A phenylalanine, set in a loop between a glutamate and an arginine, marked one side of the binding site on tRNA (adenine(22)-N(1))-methyltransferase. Much of the remaining site was helical, mixing charged and hydrophobic side chains. The structures and binding effects described here were computed by a prediction model and are plausible estimates, not measurements.

Target sequence: MKLSERLQKIASLVTSNSTIADIGTDHGYIPIYLLRNNIINFAIAADINKGPLENAKKEVKANALQDKVDLRLGSGLKVIKKGEVEEVIIAGMGGVLISDIIRDSIEVAKSLNKMILQPMQSSSNLRKYLIDNGFSILDEVLVKEEFRIYEIIVAKYTGNQEFIEDEIYYEIGKKLIENKDPLLLELIDKRINEYKRVLHKIEGLSGDEIENKKVECMNKINKFEEMKKYAS

Starting nanobody sequence: QLQLVETGGGLVKPGGSLRLSCVVSGFTSGSYEDAWVRQAPGKELEWVSDIFEDVGFIYYADSVKGRFTISTDNAKNTLYLQMSSLKPEDTAVYYCAREVWTPVTEITYWGQGTQVTVSS

This is the structural model for those sequences.
Amino acid sequence: MKLSERLQKIASLVTSNSTIADIGTDHGYIPIYLLRNNIINFAIAADINKGPLENAKKEVKANALQDKVDLRLGSGLKVIKKGEVEEVIIAGMGGVLISDIIRDSIEVAKSLNKMILQPMQSSSNLRKYLIDNGFSILDEVLVKEEFRIYEIIVAKYTGNQEFIEDEIYYEIGKKLIENKDPLLLELIDKRINEYKRVLHKIEGLSGDEIENKKVECMNKINKFEEMKKYAS
Amino acid sequence: QLQLVETGGGLVKPGGSLRLSCVVSGFTSGSYEDAWVRQAPGKELEWVSDIFEDVGFIYYADSVKGRFTISTDNAKNTLYLQMSSLKPEDTAVYYCAREVWTPVTEITYWGQGTQVTVSS
């Protein structure tokens, strides 16, 4: 079995010999990969939808792993008992949805040794939620497939709230800067280009709300241009 | 290839409400921004609303501001337009669009459109 670059990077962050749950599983590929390579010896794979779970069931059977994977139908972390697993994977979802999953099962989330989170969008909302609620971001890594850069965030409940001196660090995570992630400059350029596109869309418009947005975008662009200087 | 499919159009009385949905299927291979665009009979396209969540950008045309709300549900890969206080001048074919760009490409994907008719 070969994982995509995104799924391989997520799998690489799992602690050896841990018990895990893969939330919103996609055919069960990550649990199966980890089990086949003896990185772990048991996994929960969960999805709110029957279709993805049937796909996971077929893949588990095809790999003779029926005794090592527990398939559960249900919403987010509600299918996981507090303390039942050491680590969870929540990937392939929007950052707001990931935040909601954590909030709705906060006692399960607080019990975990780590969460491996891969938001498809709204990563800044997810970082803000985590930090505001006593989760520490332990690590971050970027992975690229074609032209899309995916963000992977590793978090754990510590009860400590990190001070974030500028909101731009919700948009570009500090761990990426500390690690000098090889895709970091490209991600920063992507953010700059996104704000420049908004400026282009509104350049012929007027009004107080529009002028406030122009100022915000120019300020963000300036801050990210400065970030490139100290991130390199 | 992205495919966008609108639903939720129909006939509604002035002052009524409708919720349009746009289901996006396929892989989006870049940065993207979503929009609702309408074309009234004999008129040019009008950008009604845009949403670019990653930079906190939401836009409404003056003609719909305060009456329409754009939103997304990323778990269902769906874009919404909640329309309220509908007026006869809101009668149009409504399209959802996803503008996708990379360092080397820029492509806008369109739905087929859904008809909204506001009439007594």
């Amino acid at each position: 079995m070969k994982l995509s670059e995104r799924l391989q990077k997520i799998a690489s962050l799992v602690t050896s010999n841990s018990t895990i749950a893969d939330i919103g599983t996609d055919h069960g590929y990550i649990p199966i990969y980890l089990l086949r390579n003896n990185i772990i010896n048991f996994a929960i794979a969960a999805d709110i939808n029957k279709g993805p779970l049937e796909n996971a069931k077929k893949e588990v059977k095809a790999n003779a792993l029926q005794d090592k994977v527990d398939l559960r139908l249900g919403s987010g972390l509600k299918v996981i008992k507090k303390g039942e697993v050491e680590e969870v994977i929540i990937a392939g979802m929007g950052g707001v949805l990931i935040s909601d999953i954590i909030r709705d099962s906060i006692e399960v989330a607080k019990s975990l040794n780590k969460m491996i989170l891969q938001p498809m969008q709204s990563s800044s909302n997810l970082r803000k939620y985590l930090i505001d609620n006593g989760f520490s971001i332990l690590d971050e890594v970027l992975v690229k497939e074609e032209f899309r850069i995916y963000e992977i965030i590793v978090a754990k409940y510590t009860g400590n709230q990190e001070f974030i001196e500028d909101e731009i660090y919700y948009e570009i995570g500090k761990k990426l800067i500390e690690n000098k992630d090889p895709l970091l400059l490209e991600l920063i350029d992507k953010r700059i280009n996104e704000y420049k596109r908004v400026l282009h869309k509104i350049e012929g418009l007027s009004g107080d709300e529009i002028e406030n947005k122009k100022v915000e975008c120019m300020n963000k662009i300036n801050k990210f241009e400065e970030m490139k200087k100290y991130a390199s | 290839q992205l495919q966008l499919v609108e639903t939720g159009g129909g006939l509604v009385k002035p002052g009524g409400s409708l919720r349009l949905s746009c289901v996006v299927s396929g892989f989006t291979s870049g940065s993207y921004e979503d929009a609702w665009v309408r074309q009234a009979p004999g008129k040019e396209l009008e950008w009604v609303s845009d949403i670019f969540e990653d930079v906190g950008f939401i836009y409404y045309a003056d003609s719909v501001k305060g009456r329409f709300t754009i939103s997304t549900d990323n778990a269902k890969n769906t874009l919404y337009l909640q329309m309220s206080s509908l007026k006869p001048e809101d009668t149009a074919v409504y399209y959802c669009a996803r503008e996708v760009w990379t360092p080397v490409t820029e492509i806008t994907y369109w739905g087929q459109g859904t008809q909204v008719t506001v009439s007594s």

Numbering ran sequentially along each chain, so all residues above 120 belonged to the target. Initially, the binder's CDR3 rested on that phenylalanine, F147, its CDR2 lay along the helical surface, and its acidic residues paired with R197 and K201. Each candidate was made from, and compared with, the best design so far, termed the reference.

## Candidate 1: G56N

With G56N in CDR2, the predicted interface was about as good as that of the reference, which was retained. Both residues hydrogen-bonded to target K213 through the backbone, an interaction that needed no particular side chain. Framework K65 lost its salt bridge to target E209 at no evident cost.

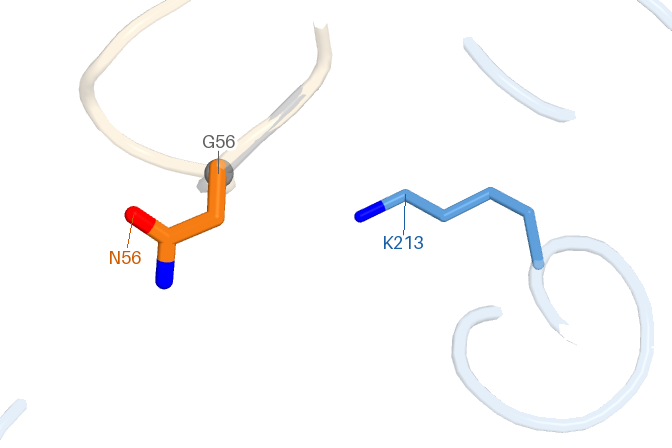
G56N beside target K213, with the old side chain in gray, the new one in orange and target residues in blue. In every panel, a dashed line is a polar contact in that particular model; some don't hold up in repeat predictions, and the text doesn't count them.

## Candidate 2: S31I and F52Y

When S31I in CDR1 was combined with F52Y in CDR2, predicted binding worsened greatly, and both were discarded. In the reference, S31 hydrogen-bonded to target E194 and F52 lay against it. Isoleucine could not supply that bond, but the candidate had no reliable modelled placement, and neither mutation could be singled out.

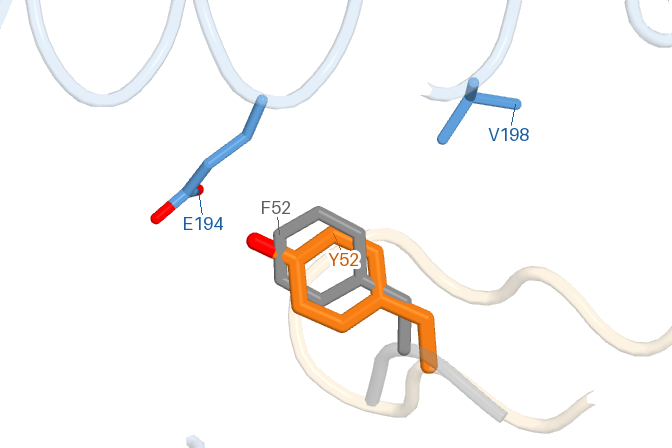
F52Y with target E194 and V198.

## Candidate 3: S29D

Applied to CDR1, S29D was predicted to benefit binding, and it entered the reference. Serine had only grazed target E146 and F147, whereas aspartate packed against both and hydrogen-bonded to the F147 backbone. That bond plausibly outweighed the nearby like charge of E146. Binder S31 also settled against E194, while E33 and A75 lost packing on target K201 and L97, respectively.

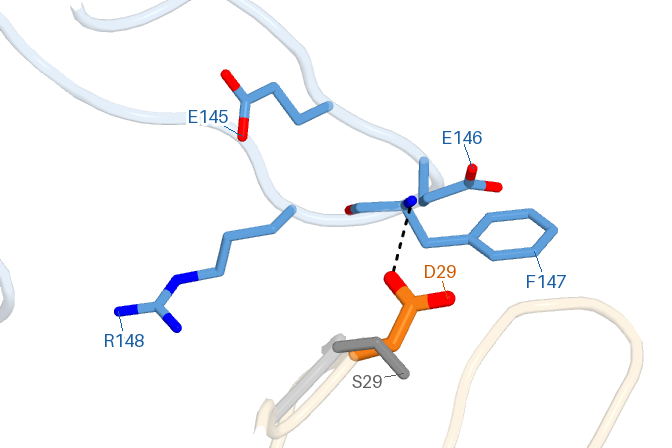
S29D with target E145, E146, F147 and R148.

## Candidate 4: F57I and E99R

The expected effect of F57I in CDR2 with E99R in CDR3 was severely detrimental, and neither was kept. F57 had covered target V198, K201, I202 and K213, while E99 formed salt bridges with R197 and K201. No dependable arrangement emerged for the complex. Loss of the aromatic ring, repulsion between positive charges, or both could have been responsible.

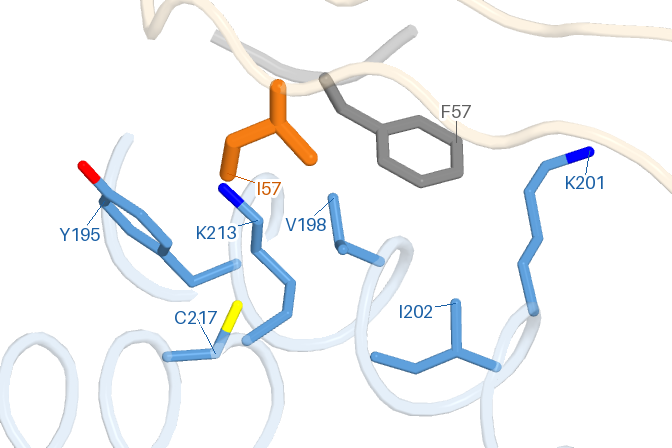
F57I among target Y195, V198, K201, I202 and K213.

## Candidate 5: D29E

The model suggested that D29E left affinity lower than before, so aspartate stayed. Glutamate merely brushed target E146 and R148, without the hydrogen bond to F147, and binder S31 lost its packing on E194. Since the charge was unchanged, side-chain length probably mattered here.

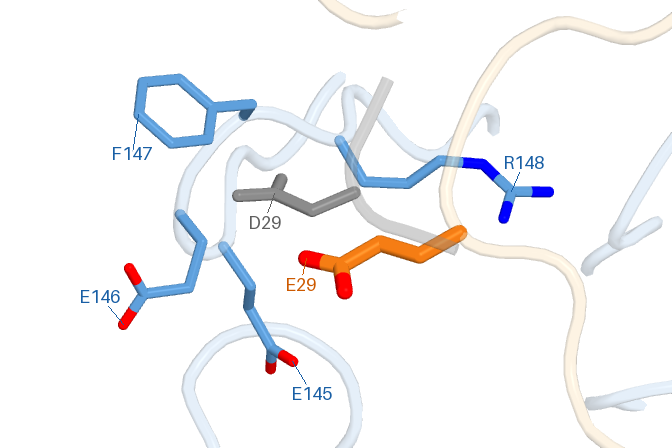
D29E with target E146, F147 and R148.

## Candidate 6: P103L

The interface computed for P103L in CDR3 was worse than that of the reference, which kept its proline. Proline had rested on target F147, but leucine met N193 instead. Binder V104 also left F147, and D29 lost packing on E146. The rigid proline ring may have shaped CDR3 around the phenylalanine.

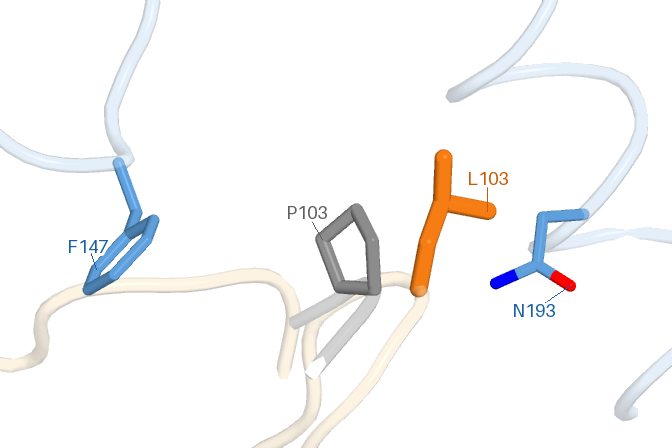
P103L with target F147 and N193.

## Candidate 7: T102I

With T102I in CDR3, modelled binding deteriorated sharply, and the mutation was dropped. Isoleucine touched target F147 as threonine had, but binder V104 lost that ring and S31 lost packing on E194. New contacts from binder E33 to R197 and K201 evidently did not compensate. The larger, nonpolar side chain may have unsettled the loop.

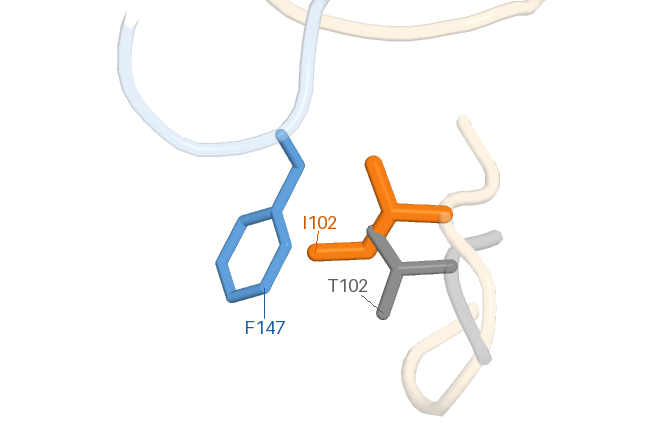
T102I beside target F147.

## Candidate 8: T102V

T102V was predicted to be strongly detrimental and was also set aside. Valine kept the contact with target F147, but binder D29 and V104 lost theirs, while E33, D54 and A75 gained packing elsewhere. Because valine closely matches threonine in shape, the missing hydroxyl was a likelier explanation than bulk for both hydrophobic replacements.

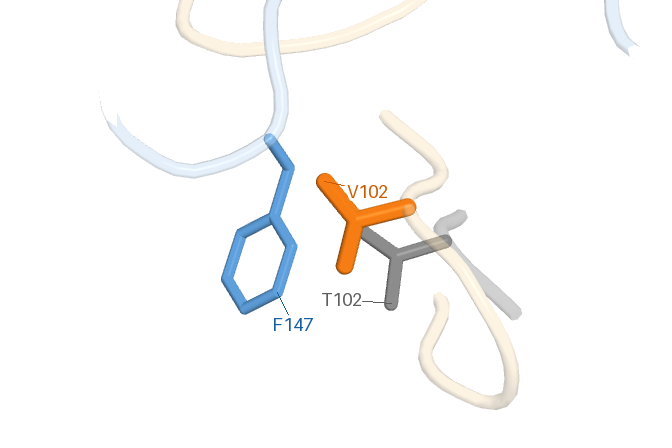
T102V beside target F147.

## Candidate 9: E33M and G56N

The expected effect on affinity of E33M in CDR1 with G56N in CDR2 was beneficial, and both were carried forward. Methionine gave up the salt bridge to target K201 and only skimmed R197 and K201, while N56 preserved the backbone bond to K213. Binder F52 and V55 lost packing on V198 and E194, respectively, so the contacts did not explain the gain. The neutrality of G56N alone pointed to E33M, although that test used an earlier reference.

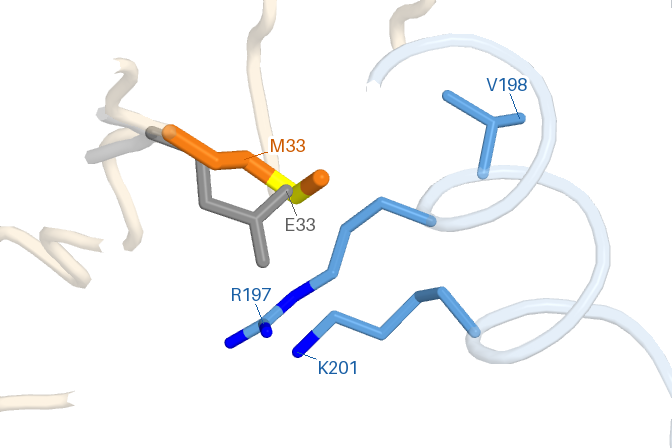
E33M with target R197, V198 and K201.

## Candidate 10: F52W and N56P

According to the model, F52W with N56P lowered affinity, and the reference stood. Tryptophan spread beyond target E194 onto R197, V198 and K201, but proline scarcely reached Y195. Binder positions 55 and 56 lost their backbone bonds to K213, and D50 and F57 their contacts with K201. Either mutation could have displaced CDR2.

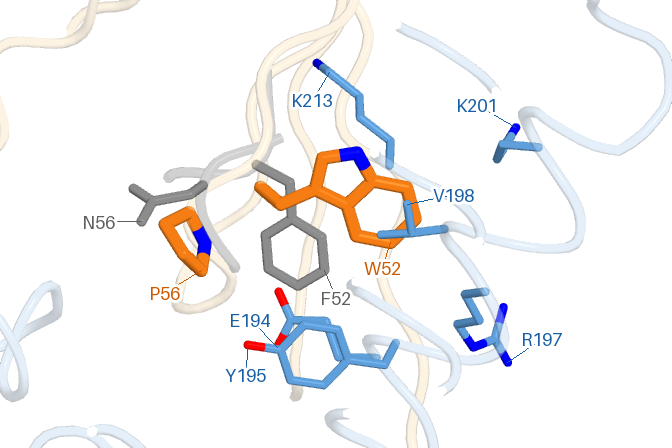
F52W and N56P with target E194, Y195, R197, V198, K201 and K213.

## Candidate 11: Y32S and M33W

With Y32S and M33W in CDR1, the predicted interface fell below that of the reference, and neither was adopted. Serine lost the faint contact that tyrosine had made with target Q121, while tryptophan packed on V198 and K201, where methionine had made little contact. The contacts left the decline unexplained, though Y32 may have supported the binder's own loops.

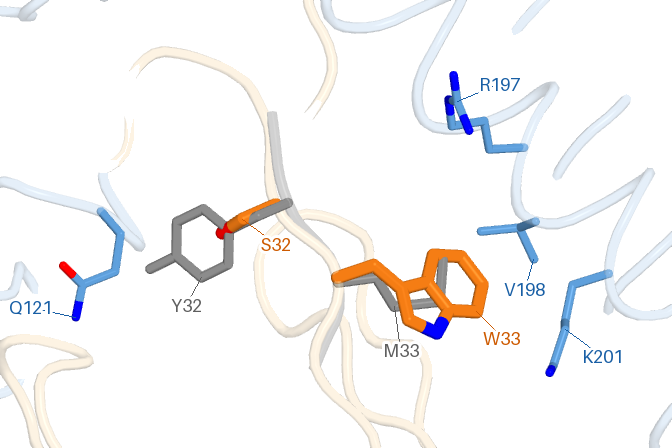
Y32S and M33W with target Q121, R197, V198 and K201.

## Candidate 12: V55L

Predicted binding held with V55L in CDR2, and valine was retained. Leucine preserved the packing on target Y195 and the backbone bond to K213, and also reached R191 and E194. Touching these charged residues perhaps offered little hydrophobic benefit.

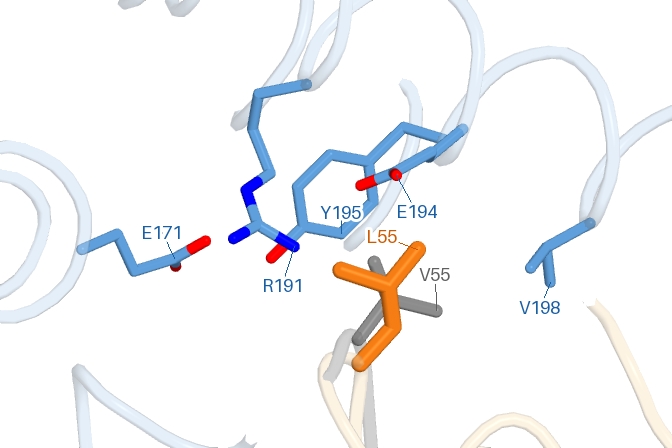
V55L with target R191, E194 and Y195.

## Candidate 13: D50Q

Applied to CDR2, D50Q was predicted to be neutral and was not carried forward. The salt bridge to target K201 gave way to a glancing contact, and binder M33 replaced F57 in packing against that lysine. The bridge therefore appeared dispensable, possibly because binder E99 also paired with K201.

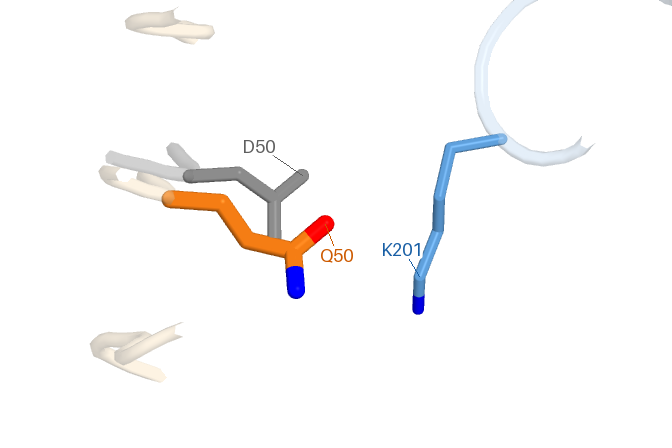
D50Q beside target K201.

## Candidate 14: T102N

The expected effect of T102N on affinity was beneficial, making this the new reference. Asparagine lay on target F147 as threonine had. Binder F52 and N74 gained packing on target V198 and G94, respectively, while D29 lost it on E146. Together with the isoleucine and valine results, this suggested a preference for a small polar residue, although no hydrogen bond to the target accounted for it.

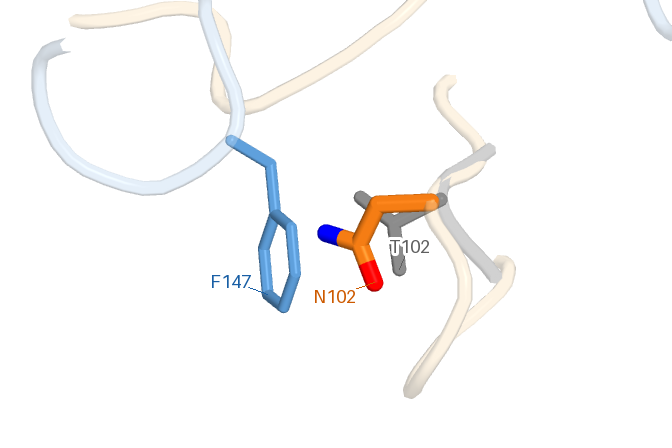
T102N beside target F147.

## Candidate 15: D50Q

The model suggested that D50Q, now alongside N102, left affinity where it was, so aspartate remained. Glutamine packed against target K201 in place of the salt bridge, and binder M33 gained contact with R197. The charge at position 50 again seemed unnecessary.

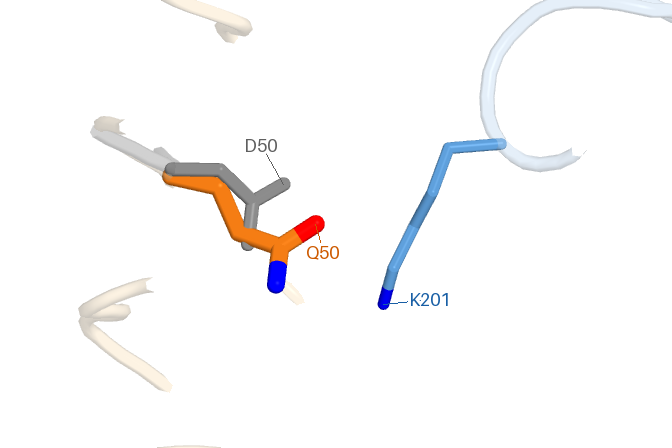
D50Q with target K201.

## The resulting design

The best design overall was candidate 14, which carried S29D, E33M, G56N and T102N. Its interface was modelled with confidence, and it was predicted to bind far better than the starting nanobody.

Final sequence: QLQLVETGGGLVKPGGSLRLSCVVSGFTDGSYMDAWVRQAPGKELEWVSDIFEDVNFIYYADSVKGRFTISTDNAKNTLYLQMSSLKPEDTAVYYCAREVWNPVTEITYWGQGTQVTVSS

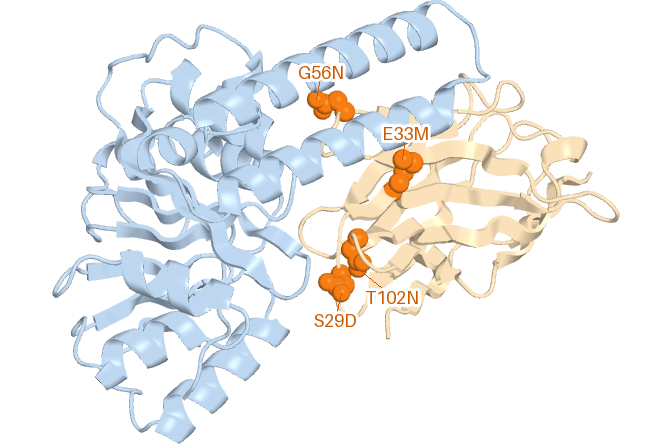
The final complex, with the target in pale blue, the binder in pale orange and side chains that differ from the start as orange spheres.

The predictions favored a binder that held both the target's F147 loop and its helical surface. At the loop, they preferred aspartate at binder position 29 to reach the backbone, with a small polar residue at 102, proline at 103 and V104 against the ring. On the helical surface, the best design kept S31 and F52 on target E194, aromatic F57 over V198 and I202, and backbone bonds from positions 55 and 56 to K213. Its acidic E99 and E106 paired with target R197, and E99 also with K201.

Binder position 33 accepted methionine, 50 tolerated glutamine and 55 tolerated leucine. The predictions disfavored a longer acid at 29, isoleucine or valine at 102 and leucine at 103. They also disfavored S31I with F52Y, F57I with E99R, F52W with N56P and Y32S with M33W, each tested only as a pair. Overall, they favored preserving the fit around F147 and the backbone hydrogen bonds over adding larger side chains for extra contact.